# Minibinder design against D-malate degradation protein R

The target is D-malate degradation protein R from Pseudomonadota, possibly a single domain of it.

Target sequence: MLDDIALFVHIARNRSLAKAAAHLGLPAATVTRRLAKLEETIGTQLVFRSARKFDLTVAGEAYFEAFADLVQNAETTLDGLSTDLHGLRGALKVAAPTNISIGILQPMWSEFLKTFPEIQLTLTLSNENKDLLEHRVDIALRAGPQTDERLYQKRLGVVATVLVAAPAYLEHAGAPESPDQIGRHKVVRVSTLPQWQLTNRETGCRETVPVDARVVVDDISLARQLAGDGHGLALLPASEISDDLISGRLTPVLADWQGQQRDIFAVWPTGRLLNARARCLLDYMEPFMAALPVFQGTVVQRDPARSA

Starting binder: MRRRRRRRRNAARFANELIEQQLRRFRRKRRAADGEDAEELIAELRAFIEKLIDAMIKIMKKS

Structure prediction before any mutation:
């Protein structure tokens, strides 16, 4: 009965017997026959047989509502136990933010692959939060809190944002002395940070600066490069600018003000167990990120009291 | 208010709770049975889920 109810749930999700057959790796005739047998066994029709449009009967809607989550939980549970039996061999599909993955986490991905050579990693990089179920992602990294209650989340660390500029820009334009002066400056804005939230370190006063920038880019690395070339102020994650801060290619501005922090989460769908490969990756990421001060909200700065 | 729909929702929530409880039990059993064939544990969990689905279908047939 589990397999037959699961078949119906997959038909309903795909809204097509043919798509469900392809998804399950079954002949289309087999799917049709098994659905008809299920309907006979339960004594009611679940799916209308219309050539024009897929539709569930009233009973089909009731059965889908009752069993959809149970089937998903059961399949995830049984697959997780089977994967434990077969070890760390097989596919692992991961979504992650582009800049953190190419940059500071690149050594982690490389060493993970060396340590677990039988894992077939598919790593999809995007700055957008894609639907994990539609893209069949086992686990994702995401910045910021997850508001989708359909997802488990585990915090792996936190990254500070820093308002910065090139010294050459500041020599010409002067440094802002308060958040309300930012509007007088050229600004390079990352599209994922449409507003800059600054908190005074001494008073706790919060300022939200609406950033109407002429330069808007959707890549943090390009924003960093343009800011370093002197095209204006930028609010950037500390994880992306540590070398620029150490070398002095970028210098902090409004040092009395703290930029917003960005939590880094591992996320996966509720009602699913992590498979052994996704668990293995999560257990690998946690100590790697915990060992890096930048994932603890630390900002590396030049010490002006020291001779350089 | 539709009593049949509410009764089916309550049964589904209870069924999911039982699955989660049984999963925790099987995870402990797996750890304690180092070197034991996990195929038997998978078969036990599958059989439990089959019984649970059969019970839920009986509830849904009663109107």
């Amino acid at each position: 009965m589990l397999d037959d109810i699961a078949l119906f749930v997959h038909i309903a999700r795909n809204r097509s017997l043919a798509k469900a057959a392809a998804h399950l790796g079954l002949p289309a005739a087999t799917v049709t026959r098994r659905l008809a047998k299920l309907e006979e066994t339960i004594g009611t029709q679940l799916v209308f047989r219309s050539a024009r449009k897929f539709d569930l009967t009233v009973a089909g809607e009731a059965y889908f509502e009752a069993f959809a989550d149970l089937v998903q939980n059961a399949e995830t549970t049984l697959d997780g136990l089977s994967t434990d039996l077969h070890g760390l061999r097989g596919a692992l599909k991961v979504a992650a933010p582009t800049n953190i993955s190419i940059g500071i986490l690149q050594p982690m991905w490389s060493e993970f692959l060396k340590t677990f050579p039988e894992i077939q990693l598919t790593l999809t990089l995007s700055n957008e939060n894609k639907d994990l179920l539609e893209h069949r992602v086992d686990i994702a990294l995401r910045a910021g809190p997850q508001t989708d209650e359909r997802l488990y989340q585990k915090r792996l660390g936190v990254v500070a944002t820093v308002l910065v500029a090139a010294p050459a820009y500041l020599e010409h334009a002067g440094a802002p002395e308060s958040p309300d002066q930012i509007g007088r400056h050229k600004v390079v804005r990352v599209s994922t940070l449409p507003q800059w939230q600054l908190t005074n370190r001494e008073t706790g006063c919060r300022e939200t600066v609406p950033v109407d920038a002429r330069v808007v880019v959707d890549d943090i690395s390009l924003a960093r490069q343009l800011a370093g070339d002197g095209h204006g102020l930028a609010l950037l994650p500390a994880s992306e600018i540590s070398d620029d801060l150490i070398s002095g290619r970028l210098t902090p501005v409004l040092a009395d003000w703290q930029g917003q922090q960005r939590d880094i989460f591992a996320v996966w769908p509720t009602g699913r167990l992590l498979n052994a490969r996704a668990r293995c990756l999560l257990d690998y990421m946690e100590p790697f990120m915990a060992a890096l001060p930048v994932f603890q909200g630390t900002v590396v700065q030049r010490d002006p009291a020291r001779s350089a | 208010m539709r009593r049949r729909r509410r009764r089916r929702r309550n049964a589904a929530r209870f069924a999911n709770e039982l699955i989660e409880q049984q999963l925790r039990r099987f995870r402990r059993k797996r750890r304690a049975a180092d070197g034991e064939d996990a195929e038997e544990l998978i078969a036990e969990l599958r059989a439990f889920i089959e019984k649970l689905i059969d019970a839920m279908i009986k509830i849904m047939k009663k109107s």

All structures and binding outcomes here are computed predictions, not measurements.

## The target's N-terminus and Phe67

In step 1, the binder is altered by R9K/E50N/L52I/I57L, and its predicted grip stays about the same. Lys9 forms a salt bridge with target Glu65, which Arg9 only grazed. Asn50 keeps a hydrogen bond to the backbone of target Leu2 but loses Glu50's bond to Met1. Leu57 trades target Ile5 and Ile42 for Tyr63, and Ile52 merely brushes Leu70. Gains and losses may cancel. The starting design remains the reference, the best design so far.

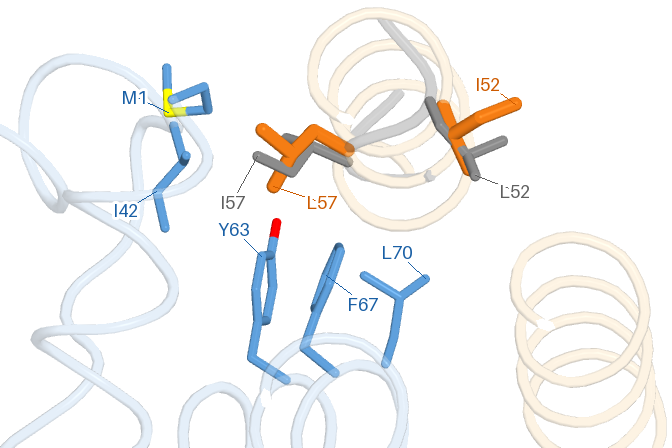
I57L and L52I near target Met1, Tyr63, Phe67 and Leu70, with old side chains gray, new ones orange and target residues blue. Each close-up shows one of several predicted models, with close polar atoms joined by dashes; the text counts only contacts that most of the models share.

In step 2, the verdict on I19L/R27H/I42Y/I57L is improved predicted binding. Leu19 lies against target Asn73 and Ala74, whereas Ile19 met Leu70. Binder Ala15 now covers Leu70, and Asn16 hydrogen-bonds to Asn73. Tyr42 keeps target Leu81 and exchanges Ser82 for the nonpolar Leu78. Leu57 loses target Ile42, and His27 makes no lasting contact. A better seating of the binder's first helix may explain the gain, though no mutation is isolated. This variant becomes the reference.

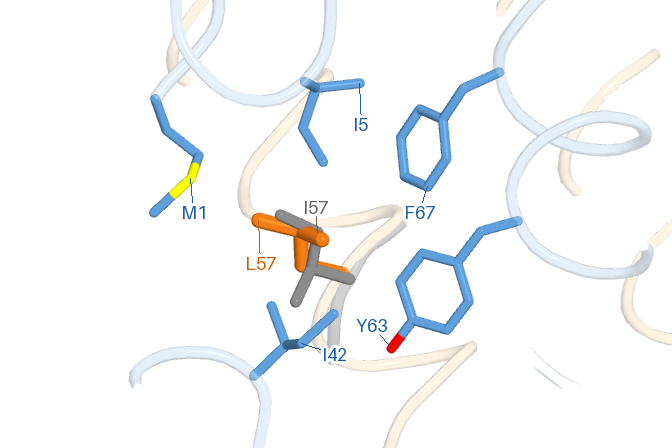
I57L among target Met1, Ile5, Ile42, Tyr63 and Phe67.

Step 3 tries R5K/E39D/R46N/I53H, which for this binder is predicted to hinder binding severely. No reliable complex emerges, so only the old contacts offer clues. In the reference, Ile53 sits among target Met1, Leu2, Phe67 and Leu70, a greasy patch that probably suits polar histidine poorly. Asn46 also lacks the charge that paired Arg46 with target Asp3.

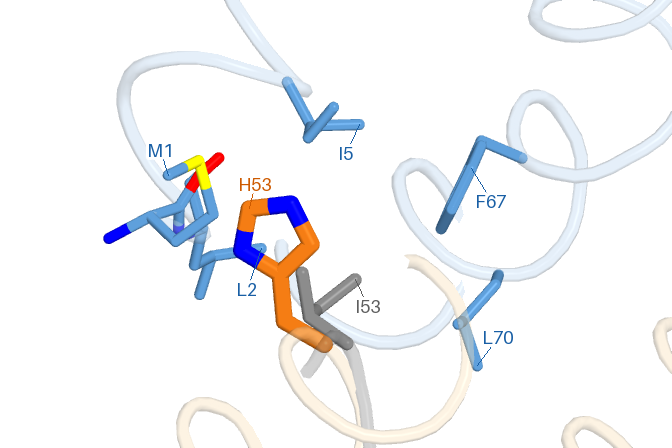
I53H laid onto the reference pose beside target Met1, Leu2, Phe67 and Leu70.

## The target helix from Ala62 to Leu78

The L19R/M60N variant of step 4 is thought to leave the binder far less able to bind, and its placement is uncertain. Leu19 rested on target Asn73 and Ala74, and Met60 on Ala62, Tyr63, Ala66 and Phe67. Putting a charge and a short amide at these sites probably costs nonpolar packing on both binder helices.

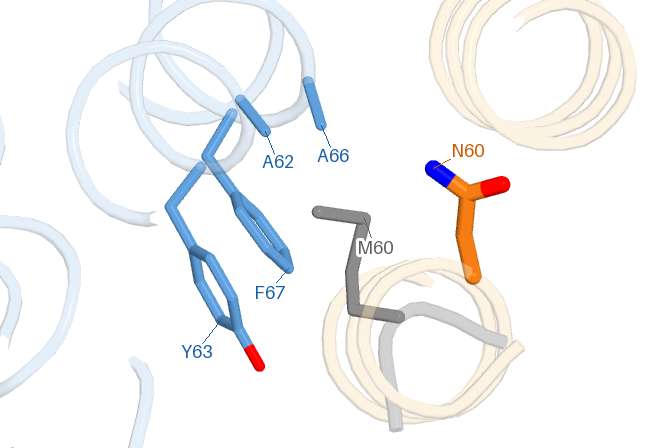
M60N laid onto the reference pose beside target Ala62, Tyr63, Ala66 and Phe67.

In step 5, the binder receives R5A/A15E/L19Y/L45P. Its predicted grip loosens sharply, with no dependable pose. Ala5 cannot keep the salt bridge to target Glu65, Glu15 brings a charge to where alanine met Leu70, and Tyr19 adds bulk near Ala74. Proline may also disrupt the binder's second helix where Leu45 met target Thr77 and Leu78.

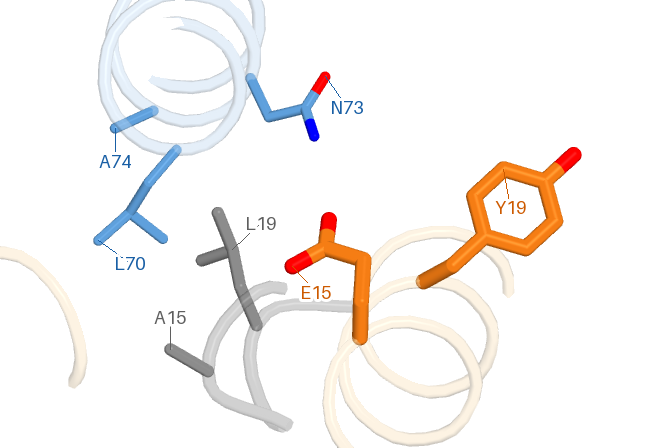
L19Y and A15E laid onto the reference pose near target Leu70, Asn73 and Ala74.

The verdict on R5N/N16W/L45F/M56L, step 6, is greatly reduced predicted binding, again without a trustworthy pose. Asn16 lay against target Leu70 and hydrogen-bonded to Asn73, a fit that bulky tryptophan is unlikely to reproduce. Phe45 may crowd target Thr77 and Leu78, and Asn5 removes the charge facing Glu65.

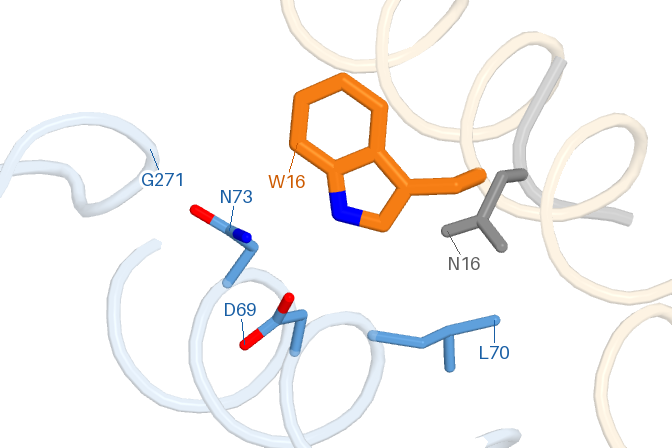
N16W with target Asp69, Leu70 and Asn73.

For this binder, R5F/A12L/R46H/E50N in step 7 strongly hinders modelled binding. The salt bridges from Arg5 and Arg9 to target Glu65 disappear, as does that from Arg46 to Asp3. Leu12 only skims target Ala66, where alanine fitted closely, and binder Ala15 and Asn16 lose their packing against Leu70. The larger residue at 12 may lift the first helix. Asn50 keeps the backbone hydrogen bonds to target Met1 and Leu2, so it seems a less likely cause.

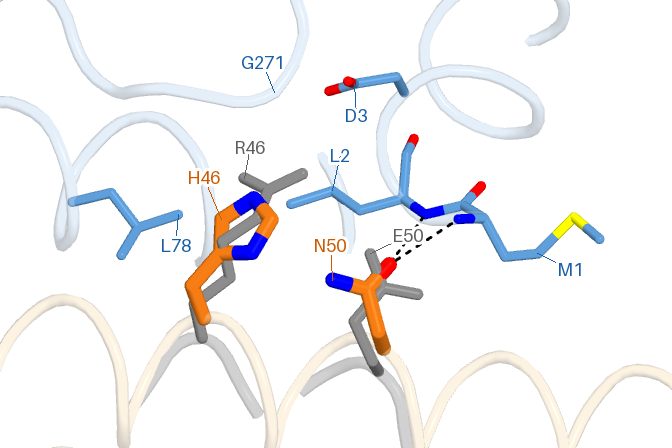
E50N and R46H near target Met1, Leu2, Asp3 and Leu78.

Step 8's L23Y/A38K/I49L/I53K variant is expected to be much less able to bind, and it cannot be placed with confidence. Lys53 would bury a charge among target Met1, Leu2, Phe67 and Leu70, echoing the polar substitution in step 3. Tyr23 adds bulk at target Thr77, and Leu49 reshapes a side chain that met Leu2, Ala74 and Leu78, so the cause may be shared.

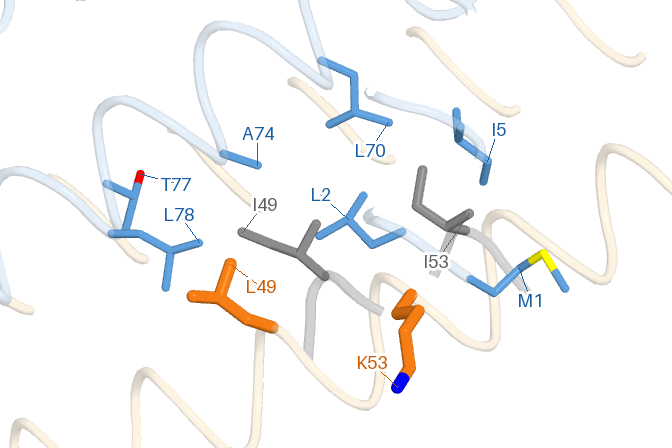
I53K and I49L near target Met1, Leu2, Leu70, Ala74 and Leu78.

## Target Glu65, Thr77 and the flanking sites

In step 9, the binder is altered by R9M/L23S, and its predicted grip tightens greatly. Met9 lies against target Glu65 in place of Arg9's salt bridge, so that charge pair appears dispensable. Ser23 keeps Leu23's contact with target Thr77, and binder Leu45 now reaches Leu81. The smaller serine may let the helices settle closer, but the two mutations are not tested separately. Both enter the reference.

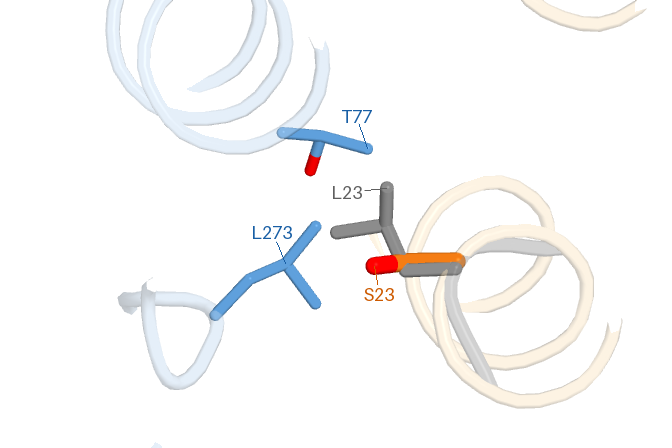
L23S with target Thr77 and Leu273.

For step 10, the verdict on R5K/N16S/L19N/L57A is much weaker predicted binding, with no credible pose. Ala57 is probably too short to cover target Met1 and Phe67 as leucine did. Ser16 may fall short of target Asn73, and Asn19 puts a polar group where leucine met Ala74.

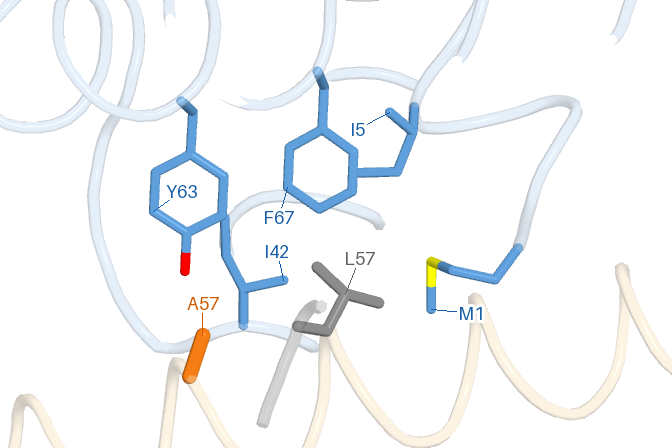
L57A laid onto the reference pose near target Met1, Ile5, Tyr63 and Phe67.

In step 11, R4A/H27F/R31P/M60I is predicted to hinder binding. Phe27 gains contact with target Gly80, Leu81 and Asp84, but binder Arg30 loses Leu81 and Leu45 loses Thr77. Branched Ile60 no longer reaches target Ala62. Positions 4 and 31 have no steady target contact before or after, although proline could distort the first helix. The added aromatic contacts seem not to offset these costs.

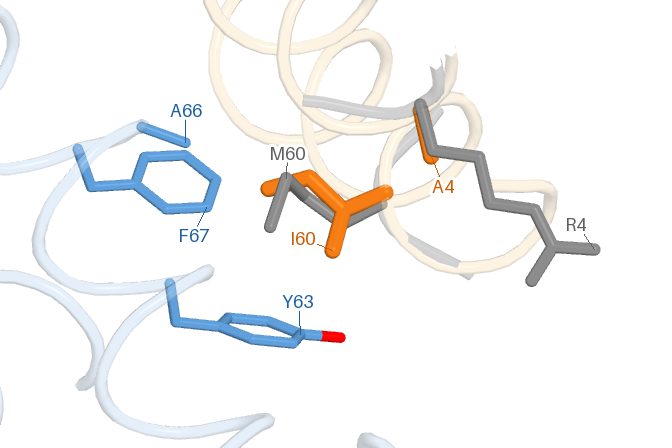
M60I and R4A, with target Tyr63, Ala66 and Phe67.

The F26L/A38Q/L45A/K62S variant of step 12 is thought to leave the binder better able to bind. Leu26 rests against target Leu81, which Phe26 only grazed. Ala45 retains just a light touch on target Thr77, Leu78 and Leu81, so leucine's bulk appears unnecessary here. Gln38 brushes target Leu81 and Thr83, and Ser62 stays off the interface. Smaller side chains may ease the fit around Leu81, though the contacts explain the gain only partly. This variant is the new reference.

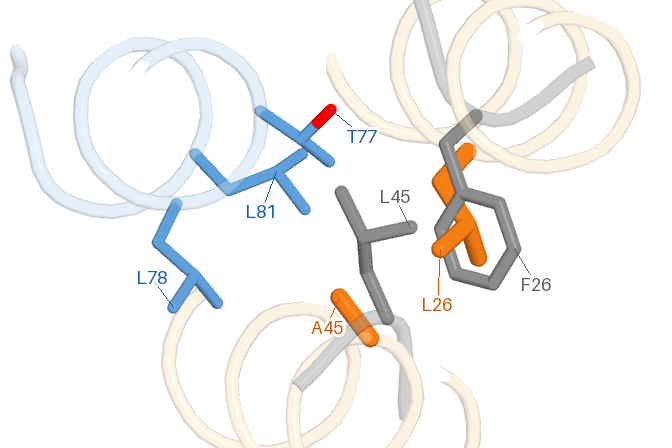
L45A and F26L beside target Thr77, Leu78 and Leu81.

## The Met1 and Leu81 ends of the interface

Step 13 alters the binder by E20K/E50D/L52F/K61Q, and its modelled grip loosens greatly. The shorter Asp50 keeps a hydrogen bond to the backbone of target Leu2, but loses the bond to Met1 and the packing against both. Gln61 only skims target Ile42, where Lys61 packed. Positions 20 and 52 remain marginal. Asn50 lost the same contacts in step 1 with no net cost, so these changes do not fully explain the drop.

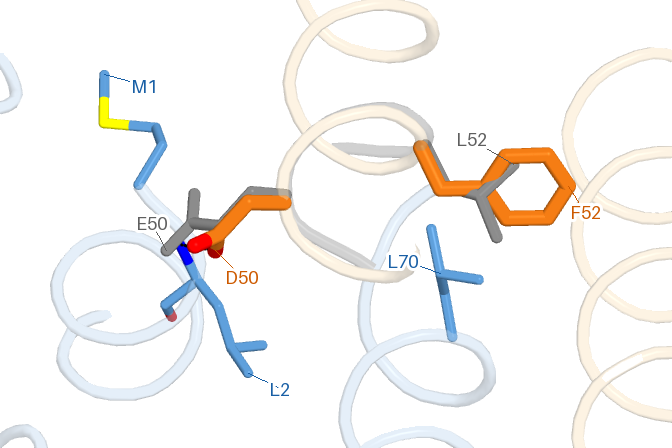
E50D and L52F near target Met1, Leu2 and Leu70.

The verdict on step 14, R8V/A15D/L19Q/L26M, is far poorer predicted binding, and the pose is unreliable. Asp15 and Gln19 replace nonpolar side chains that met target Leu70, Asn73 and Ala74. As with Glu15 and Asn19 earlier, a poor match to this largely nonpolar surface is a plausible cause.

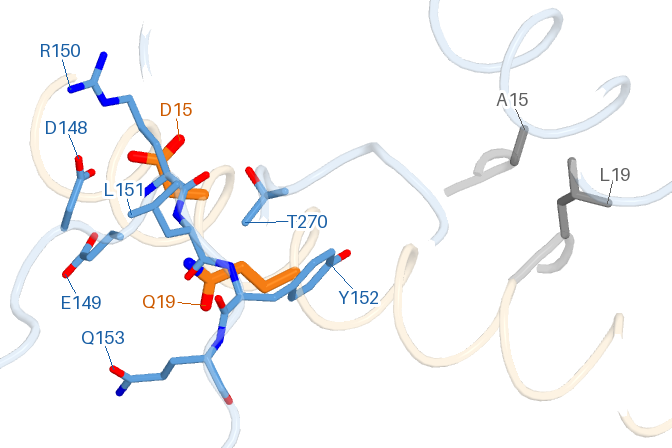
L19Q and A15D laid onto the reference pose, with target Asp148 to Gln153 and Thr270.

For this binder, Y42F/L52Y in step 15 is expected to hinder binding. Phe42 keeps target Leu78 but leaves Leu81 and Ser82 for Arg272 and Leu273. Tyr52 only brushes target Leu70, as leucine did. The hydroxyl of Tyr42 may help position its ring, although an effect from position 52 cannot be excluded.

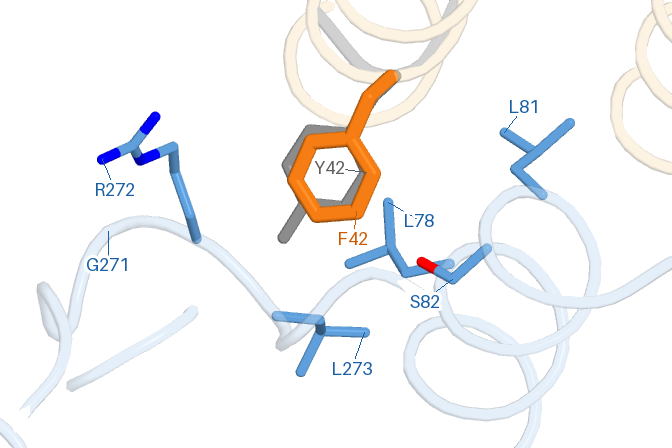
Y42F among target Leu78, Leu81, Ser82, Arg272 and Leu273.

Step 16's L26A/Q38H/Y42L/L57E variant is thought to be far less able to bind. Glu57 hydrogen-bonds to target Tyr63 and touches Ile42, but gives up Phe67 and brings a charge into a nonpolar site. Leu42 keeps only target Leu78, and binder Asn16 loses its bond to the Leu70 backbone. Ala26 still meets target Leu81 and His38 gains Asp84, apparently without compensating.

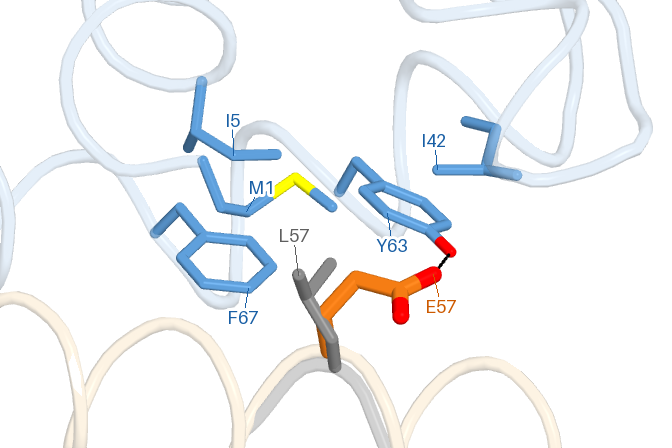
L57E among target Met1, Ile5, Ile42, Tyr63 and Phe67.

## The resulting complex

The best design is the step 12 reference, which carries the mutations of steps 2, 9 and 12. Its interface is confidently modelled, and it is predicted to bind far better than the starting binder.

Final binder: MRRRRRRRMNAARFANELLEQQSRRLHRKRRAADGEDQEELYAEARAFIEKLIDAMLKIMKSS

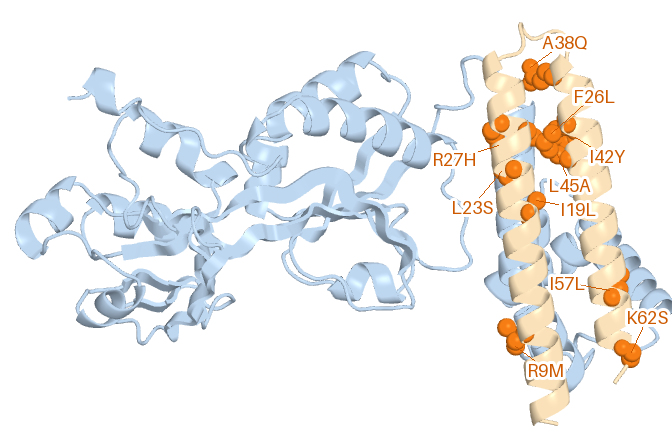
The final complex, with the target pale blue, the binder pale orange and side chains that differ from the start as orange spheres.

## What the target wants from a binder

The predictions favor a nonpolar face on the binder's second helix. Ile49, Ile53, Met56, Leu57 and Met60 together cover target Met1, Leu2, Tyr63, Phe67, Leu70 and Ala74. Around target Leu78 and Leu81, they favor Tyr42 and Leu26, with alanine sufficient at 45.

On the first helix, they favor small Ala12 and Ala15 against target Ala66 and Leu70, Leu19 against Ala74, and Met9 beside Glu65. Asn16 and Ser23 supply compact hydrogen-bonding groups for target Asn73 and Thr77. At the edges, the best design keeps Arg5 paired with target Glu65, Arg46 with Asp3, Glu50 on the N-terminal backbone and Lys61 against Ile42.

The predictions disfavor polar or charged residues at binder positions 15, 19, 53, 57 and 60, added bulk at 12, 16 and 23, and proline within the helices. Because mutations always come in groups, each single-position preference remains an inference.